The site on the cyclin-dependent kinases regulatory subunit from Naegleria posed a problem of mixed chemistry. Its helices presented aromatic and aliphatic side chains, with acidic and basic groups close beside them and in the adjoining loops. A binder had to cover the nonpolar surface without stranding those charges away from water or a partner.

The target sequence was: MSEDISKEFNYSDKYYDDQNEYRHVTLPREFGNRVFKHFDGKLLAEEEWRGIGIEMSRGWVHYGYSPSEHHILLFYRKFSGNGVTPRVKQEQQYQKIIEERETL

The starting binder, a nanobody of 124 residues, was: QVQLQESGGGLVQAGGSLRLSCATSTHRLRASQMAWFRQAPGKEREFVAVLSILEDSTDYANSVKNRFTISRDNAKNTVYLQMNSLKPEDTAVYYCAASKSYRKSRRPESYANWGQGTQVTVSS

Backbone model:
Amino acid sequence: MSEDISKEFNYSDKYYDDQNEYRHVTLPREFGNRVFKHFDGKLLAEEEWRGIGIEMSRGWVHYGYSPSEHHILLFYRKFSGNGVTPRVKQEQQYQKIIEERETL
Amino acid sequence: QVQLQESGGGLVQAGGSLRLSCATSTHRLRASQMAWFRQAPGKEREFVAVLSILEDSTDYANSVKNRFTISRDNAKNTVYLQMNSLKPEDTAVYYCAASKSYRKSRRPESYANWGQGTQVTVSS
């Protein structure tokens, strides 16, 4: 029986700063660990993260792995939308970050 | 762009063994799967074996099952095809191929990068 591991990927909601939108993609832990090991912890080009089964619209850039949770890949894209209200949402997230005495 | 280079081909008597190697032009293999195909004169390119690094699994054509083994050495960025119990019908040019897709495929069109090939000739 062939199972498509990509159906198990979890795509976060988007979050924002002044210039970019962000999201993270959580892979199943064992698969994600193989990804991290195979790419030697390096960043994945678009063709590479599409090749591992991640499906997102154009423009997303892999910029990191979550600390201690290498099966979680971090993405950003330059924000160019006009009708989005990211400032309201990000103000609340910023208050959480400012309260961060605890690492992620 | 990944450059692939096969080696290890040659002339061998039926029943013999050969080990083919496929190395990248870079020191890091970033493809998510590697495969071997072969092509005899006047025939279409035929699937031989595939290894998916991220699925940690392999697949083989029925004609080579239990005789050929695909494996890899991450330290050397090299994929191998061990060919045992060789037969004259195994005579062909053998190509390695790479795909960034994690899903194993027997189809040549699923592979974007190809080596130039190495000749294997099995005499009776």
């Amino acid at each position: 029986m062939s199972e498509d591991i990509s159906k198990e990927f979890n795509y976060s909601d988007k979050y924002y700063d002044d210039q970019n939108e962000y999201r993270h993609v959580t892979l199943p832990r064992e698969f994600g660990n193989r990804v991290f090991k195979h790419f030697d912890g390096k960043l994945l080009a678009e063709e590479e993260w599409r090749g591992i089964g991640i499906e997102m619209s154009r423009g997303w850039v892999h910029y990191g792995y979550s600390p201690s949770e290498h099966h979680i890949l971090l993405f950003y894209r330059k924000f160019s939308g006009n009708g989005v209200t990211p400032r309201v949402k990000q103000e609340q997230q910023y208050q959480k970050i400012i309260e961060e005495r605890e690492t992620l | 762009q990944v450059q692939l280079q096969e080696s290890g081909g040659g002339l061998v008597q039926a029943g013999g063994s050969l080990r083919l190697s496929c190395a990248t032009s870079t020191h890091r293999l970033r493809a998510s799967q590697m495969a071997w195909f072969r092509q005899a004169p006047g025939k279409e390119r035929e699937f031989v074996a595939v290894l998916s690094i991220l699925e940690d699994s392999t697949d083989y054509a029925n004609s080579v099952k239990n005789r050929f083994t695909i494996s890899r050495d991450n330290a050397k960025n090299t994929v191998y095809l061990q060919m045992n119990s060789l037969k004259p019908e195994d005579t062909a040019v053998y190509y390695c191929a790479a795909s960034k897709s994690y899903r194993k495929s027997r189809r040549p069109e699923s592979y974007a990068n190809w080596g130039q090939g190495t000749q294997v000739t099995v005499s009776s």

Residues were numbered sequentially along each chain, without an antibody numbering scheme. All structures, and all verdicts on whether binding rose, fell or held steady, came from computation and not from measurement.

In the starting model, the binder's R30 and A31, in CDR1, met the target's H38, F39 and E48. In CDR2, I53 and L54 lay against the target helix running from F31 to H38. In CDR3, K100, Y102 and R103 reached the target's D4, I5 and the stretch from E47 to G53. Each candidate was made by mutating the incumbent, the best design up to that point, and was compared with it.

The first candidate, Y102D, was predicted to bind far more weakly. The tyrosine had packed against the target's I5, F31, I52 and G53, hydrogen-bonded to its D4, and made a backbone-to-backbone hydrogen bond with its G51. The variant could not be placed reliably. Aspartate probably suited the spot poorly because it removed the ring from a nonpolar patch and brought a negative charge near the target's D4.

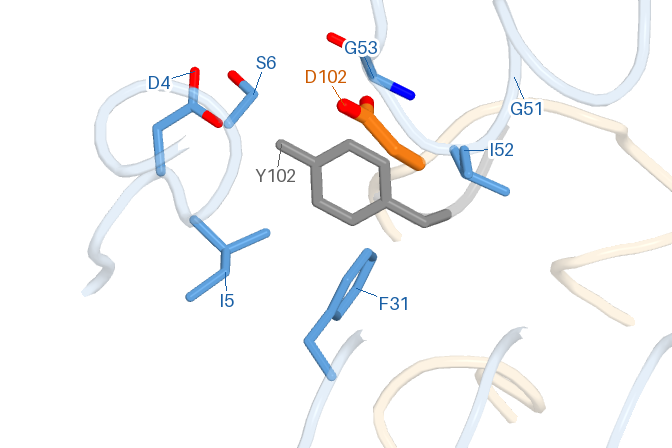
Y102D, with the variant laid onto the earlier pose, shows the old side chain in gray, the new one in orange, and target residues including D4, I5, F31 and I52 in blue. Here and below, any dashes link polar atoms that lie close in one sampled model; some don't hold up in repeat predictions, and the text doesn't count them.

With L54V, computed binding went down. This CDR2 leucine had nestled among the target's F31, R34, V35, H38 and I52, while its backbone hydrogen-bonded to R34. Valine kept the nonpolar character but was a carbon shorter. It may have reached too little of that surface, though the model offered no dependable pose in which to check.

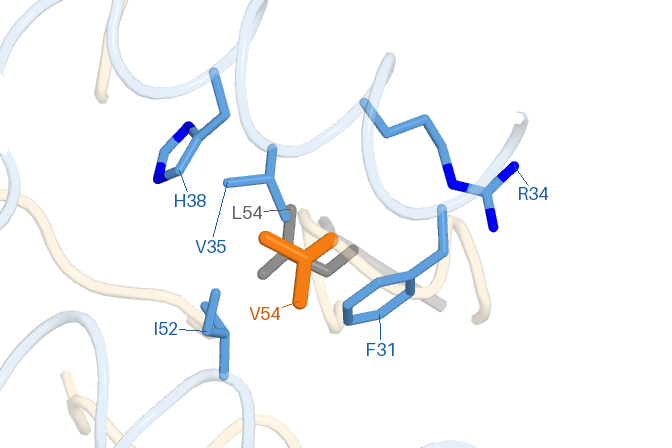
L54V is shown with the target's F31, R34, V35, H38 and I52.

A31H was computed to be highly favorable. Histidine made the same backbone hydrogen bond to the target's H38 as alanine had, so its own contacts did not explain the gain. The differences lay nearby in CDR1: the binder's R28 gained hydrogen bonds to the backbone of the target's K37 and H38, and R30 gained a backbone hydrogen bond to H38 while giving up its packing against E48. Histidine may have helped the loop settle into this arrangement. The candidate became the incumbent.

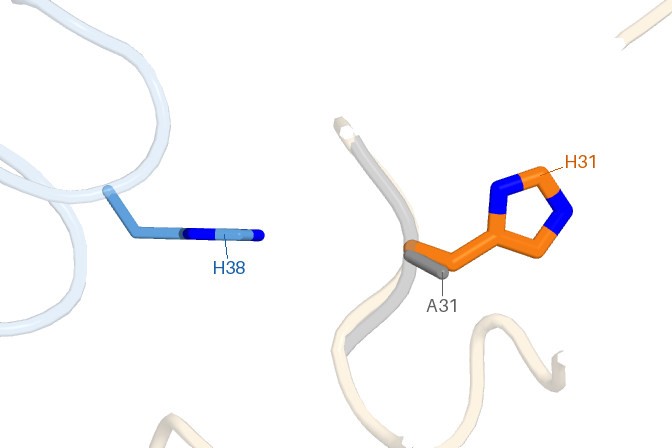
A31H is shown beside the target's H38.

I53L made the binder much less likely to bind, by the model. Both isomers packed against the target's H38, and the binder's D56 even gained a salt bridge with the target's R34. The neighboring L54, however, lost both its packing and its backbone hydrogen bond with R34. Moving the side-chain branch seemed to have disturbed the fit of the adjacent leucine.

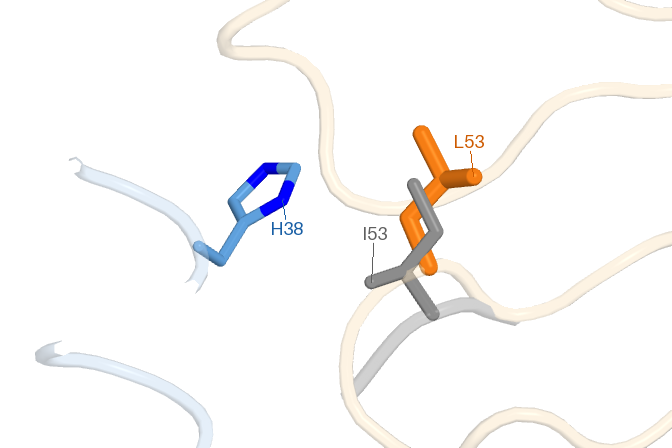
I53L is shown beside the target's H38.

R28S was predicted to impair binding severely. The arginine had lain against the target's D40 and hydrogen-bonded to the backbone of K37 and H38, where the helix ended. Serine held no lasting contact, and the binder's R30 also lost its backbone hydrogen bond to H38. Helix ends often expose carbonyl groups, which a long, positive hydrogen-bond donor could plausibly reach and serine could not.

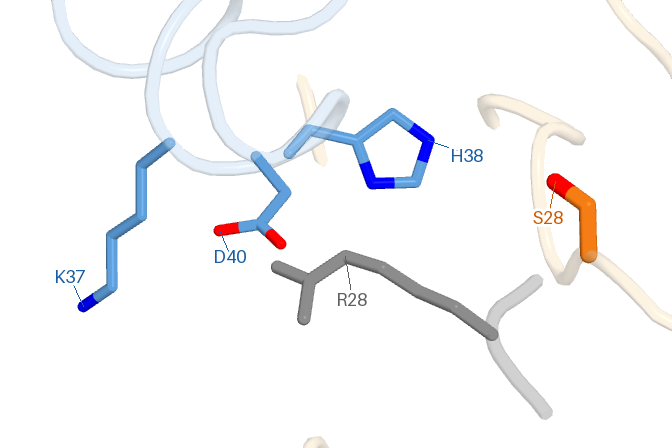
R28S is shown with the target's K37, H38 and D40.

For K100A, the prediction was weaker binding. In the incumbent, this CDR3 lysine rested against the target's E47 and formed a salt bridge with it. Alanine only grazed the target's E47, G51 and I52. Losing the charge pair, along with the chain that carried it, was the likely cost.

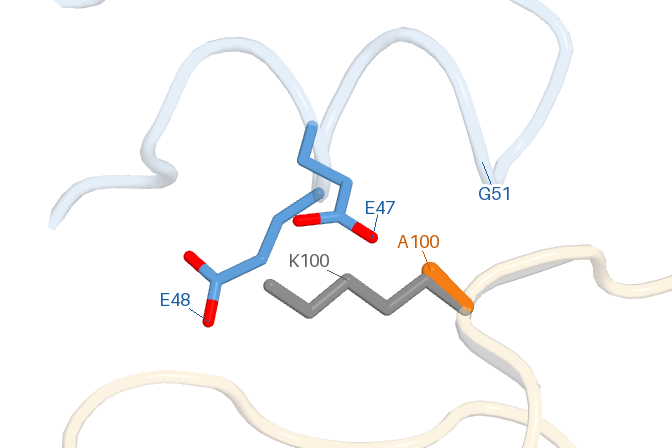
K100A is shown with the target's E47, E48 and G51.

L29I was computed to be strongly unfavorable. The leucine had merely brushed the target's H38, whereas isoleucine packed against its E48. With that shift, the binder's R28 lost its hold on the target's K37, H38 and D40. Position 29 thus appeared to influence how CDR1 lay, and in this setting the new contact did not repay those lost next door.

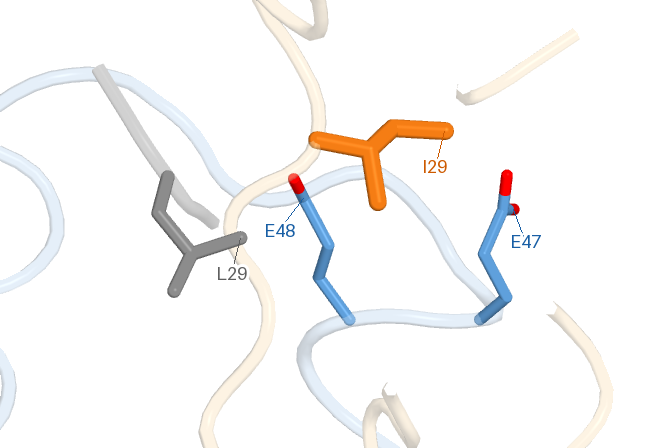
L29I, with the old binder laid onto the new pose, is shown near the target's E47 and E48.

Computed binding fell sharply with H31Y. Tyrosine preserved the backbone hydrogen bond to the target's H38, but the binder's R28 again came away from K37, H38 and D40, and its R30 ended up near the like charge of the target's K42. Since R28 had lacked those backbone bonds with alanine at position 31 too, histidine seemed to support the loop in a way that bulk or aromaticity alone did not.

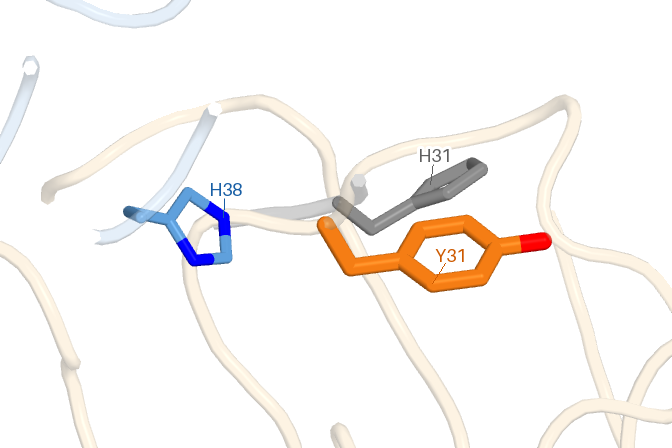
H31Y is shown beside the target's H38.

The candidate carrying L54N was predicted to bind much more weakly, and the model found no trustworthy placement for it. Asparagine was close to leucine in size, but offered a polar amide to the target's F31, V35 and I52. Burying an amide without hydrogen-bond partners is costly, which could explain why this fared worse than valine had in its own comparison.

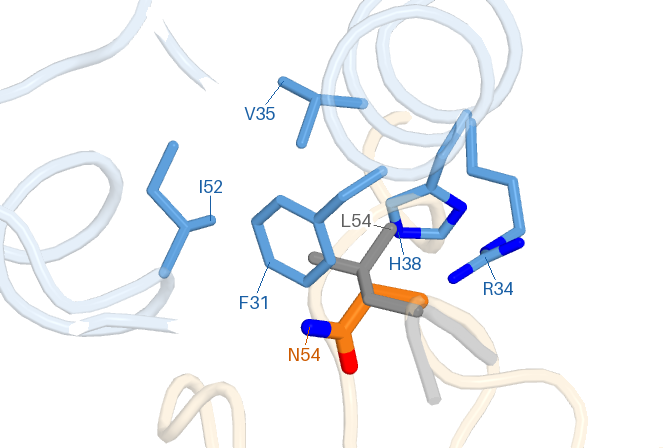
L54N, laid onto the earlier pose, is shown with the target's F31, R34, V35, H38 and I52.

I53S was predicted to impair binding greatly. Where isoleucine had packed against the target's H38, the small, polar serine only skimmed R34 and H38. The binder's Y102 picked up packing with the target's S6, but R28 lost its contacts with K37, H38 and D40. Nonpolar bulk against H38 may therefore have steadied CDR1 as well as CDR2.

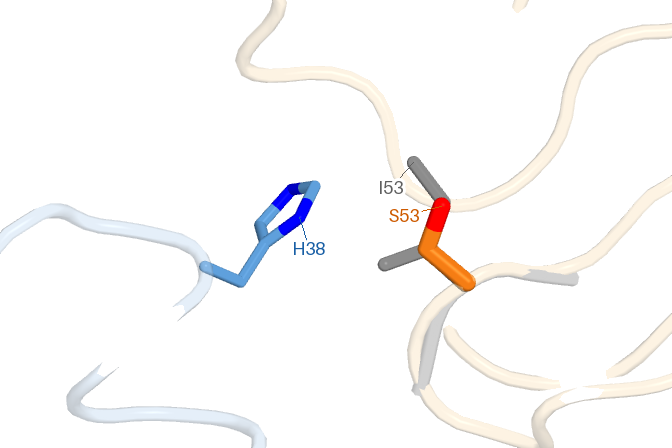
I53S is shown beside the target's H38.

R30S left the design less likely to bind, by the model. The arginine had packed against the target's F39, formed a salt bridge with E48, and hydrogen-bonded to the backbone of L43, while its own backbone bonded to H38. Serine touched and hydrogen-bonded to E48 only. The binder's R28 left K37, H38 and D40 to pack against the target's K42 and take over the E48 salt bridge, and L29 supplied a backbone hydrogen bond to H38. This rearrangement perhaps softened the loss, but one arginine apparently could not do the work of two.

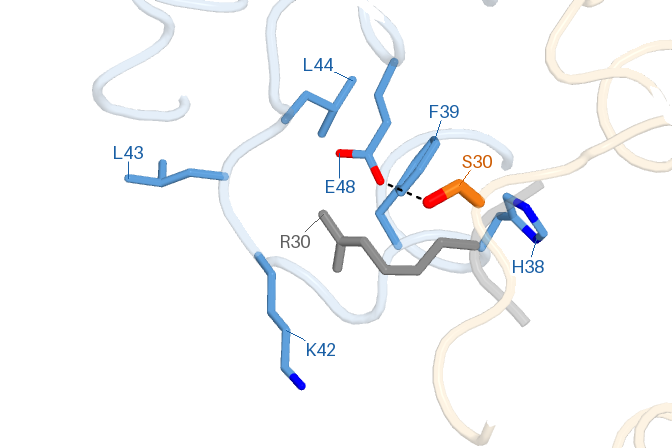
R30S is shown with the target's H38, F39, K42, L43, L44 and E48.

L29I+L54G+R103K was computed to be very unfavorable, and no reliable pose emerged. Glycine removed the side chain that had covered the target's F31, V35 and I52. Lysine kept the charge but not the guanidinium of R103, which had packed and formed a salt bridge with the target's D4. L29I had already fared poorly alone, so the blame could not be assigned to any one mutation.

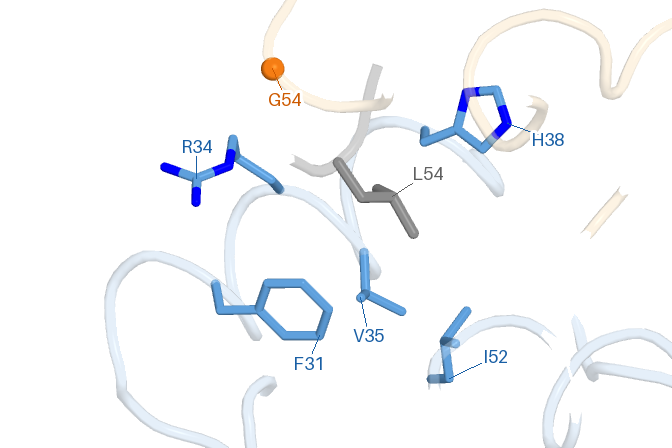
L54G, with the variant laid onto the earlier pose, is shown with the target's F31, R34, V35, H38 and I52.

With R30H+L54W+R103Y, computed binding dropped steeply. The arginines that had paired with the target's E48 and D4 were both replaced, and a bulky indole took the leucine's place by the helix. Lost charge pairing and crowding were both plausible causes, but the pose was too uncertain to distinguish them.

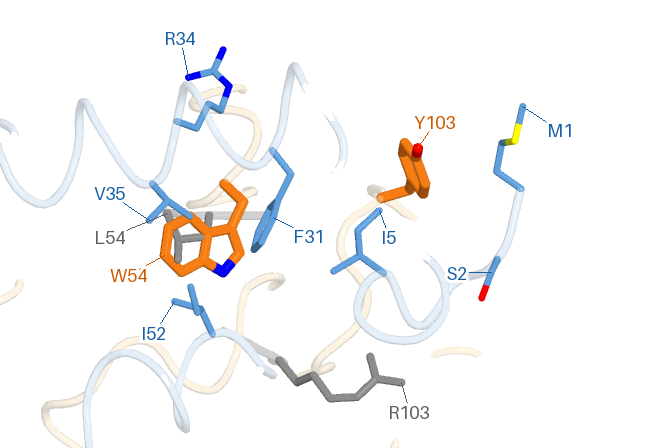
L54W and R103Y are shown with target residues including I5, F31, R34, V35 and I52.

R30P+Y102Q+R103L was far less likely to bind, by the model, which could not settle on a complex. The same two salt bridges lost their arginines, proline constrained the CDR1 backbone, and glutamine replaced the ring that had covered the target's I5, F31 and I52. Any of these could have contributed.

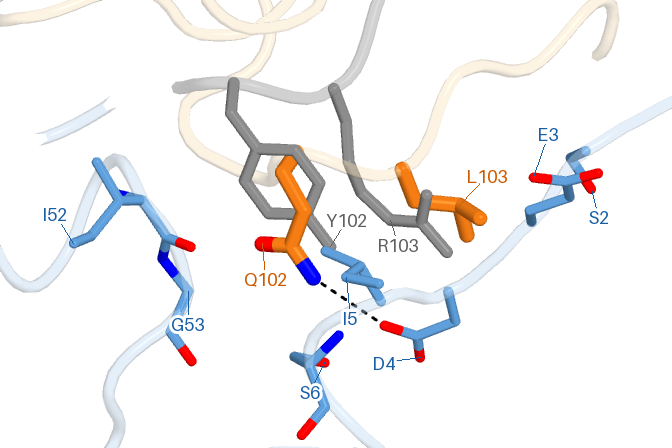
Y102Q and R103L are shown with target residues including D4, I5, S6, I52 and G53.

I53V was predicted to weaken binding markedly. Valine, just one carbon short of isoleucine, made only glancing contact with the target's R34 and H38, and the binder's R28 lost its grip on K37, H38 and D40. The resemblance to the serine variant suggested that position 53 needed enough length to reach H38, and that being nonpolar was not sufficient.

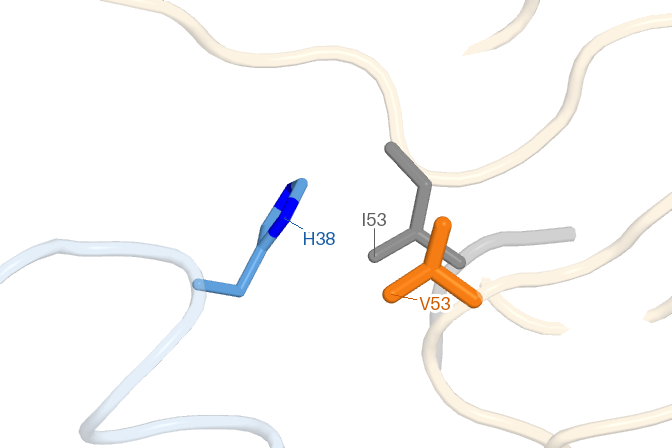
I53V is shown beside the target's H38.

Computed binding went down a long way with R103N. The arginine had lain against the target's D4 and paired with its charge, while the shorter, neutral asparagine scarcely reached it. No other contacts were gained or lost, which pointed to the interaction with D4 as the main cause.

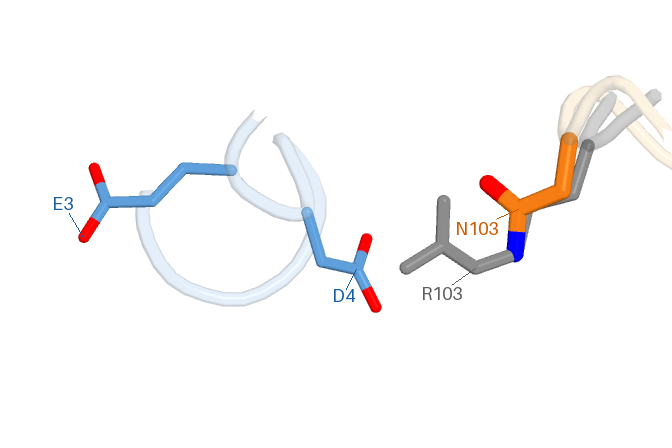
R103N is shown with the target's E3 and D4.

R28S+H31P+S101N was computed to be heavily unfavorable. Serine again failed to replace the arginine's contacts with the target's K37, H38 and D40. Proline kept the backbone hydrogen bond to H38, and asparagine, like the serine before it, only brushed the target's G51. The binder's R30 also lost its contacts with F39, L43 and E48, so much of CDR1 had let go. R28S had been damaging alone, and the share of the other mutations remained unknown.

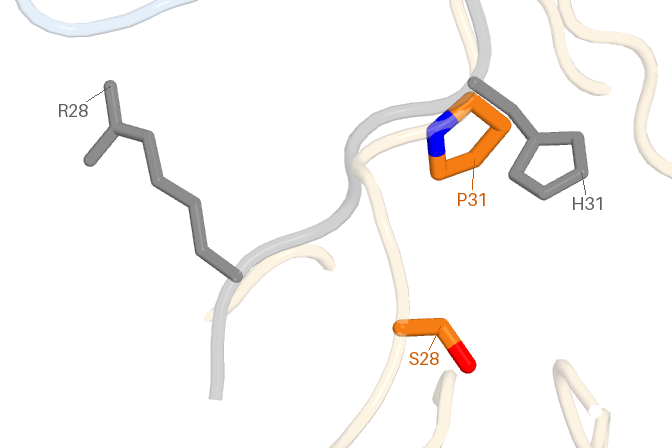
R28S and H31P are shown with the old binder laid onto the new pose and no target residue close enough to draw.

L29I+I53L+L54I was predicted to bind more tightly. I29 brushed the target's H38 as leucine had, L53 packed against H38, and the binder's R28 kept its contacts. I54 packed against the target's F31, R34, V35 and H38, though without leucine's contact with I52 or its backbone bond to R34. The binder's D56 gained a salt bridge with R34, as it had with I53L alone.

Both L29I and I53L had been strongly unfavorable singly, so their effects evidently depended on context. The adjacent isomer swaps in CDR2 may have compensated for each other, but L54I was never tested alone and no single mutation could be credited. All three were carried into the new incumbent.

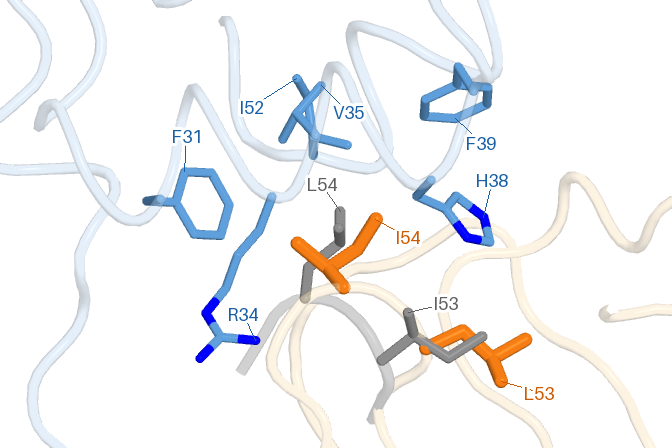
L54I and I53L are shown with the target's F31, R34, V35, H38, F39 and I52.

Q33S was predicted to improve binding. Neither glutamine nor serine at this CDR1 position kept a steady contact with the target, so the effect was presumably indirect. The binder's I54 traded packing with the target's R34 for I52, K100 moved its salt bridge from E47 to E48, and R103 gained a hydrogen bond to S6, while R30 lost its backbone bond to H38. A smaller side chain may have let the loops resettle, although the contacts did not establish why this was better. The mutation was kept.

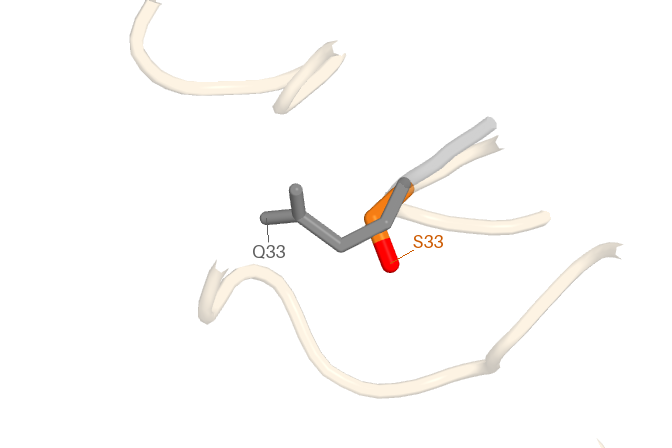
Q33S is shown with no target residue close enough to draw.

That candidate, L29I+A31H+Q33S+I53L+L54I relative to the start, was the best overall. It was predicted to bind far more tightly than the starting nanobody, and its interface was modelled with confidence.

Its sequence was: QVQLQESGGGLVQAGGSLRLSCATSTHRIRHSSMAWFRQAPGKEREFVAVLSLIEDSTDYANSVKNRFTISRDNAKNTVYLQMNSLKPEDTAVYYCAASKSYRKSRRPESYANWGQGTQVTVSS

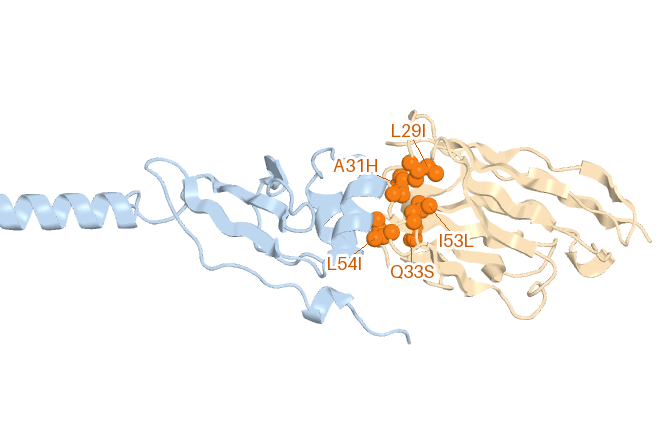
The whole final complex is shown with the target in pale blue, the binder in pale orange, and side chains that differ from the start as orange spheres.

For this target, the predictions favored a nonpolar center flanked by long, positive side chains. The center was binder position 54, leucine or isoleucine depending on its neighbors, against the target's F31, V35, H38 and I52, together with Y102 over I5, F31 and I52. Position 53 needed a similarly sized aliphatic residue against H38, with leucine favored only in the combination L29I+I53L+L54I. Around the center, the model favored R28 at the helix end by K37, H38 and D40, R30 at F39, L43 and E48, K100 at E47 or E48, and R103 at D4. The binder's D56 answered the target's R34, while H31 and S33 seemed to help indirectly. In the framework, R72 hydrogen-bonded to the target's H38 and K76 lay near the like charge of K37, but neither was tested.

The predictions argued against shorter or polar residues at binder positions 53 and 54, an acid at 102, tyrosine at 31, and short, neutral replacements for R28, R30, K100 or R103. They also favored judging even isomer swaps in combination, with attention to whether R28 stayed in place.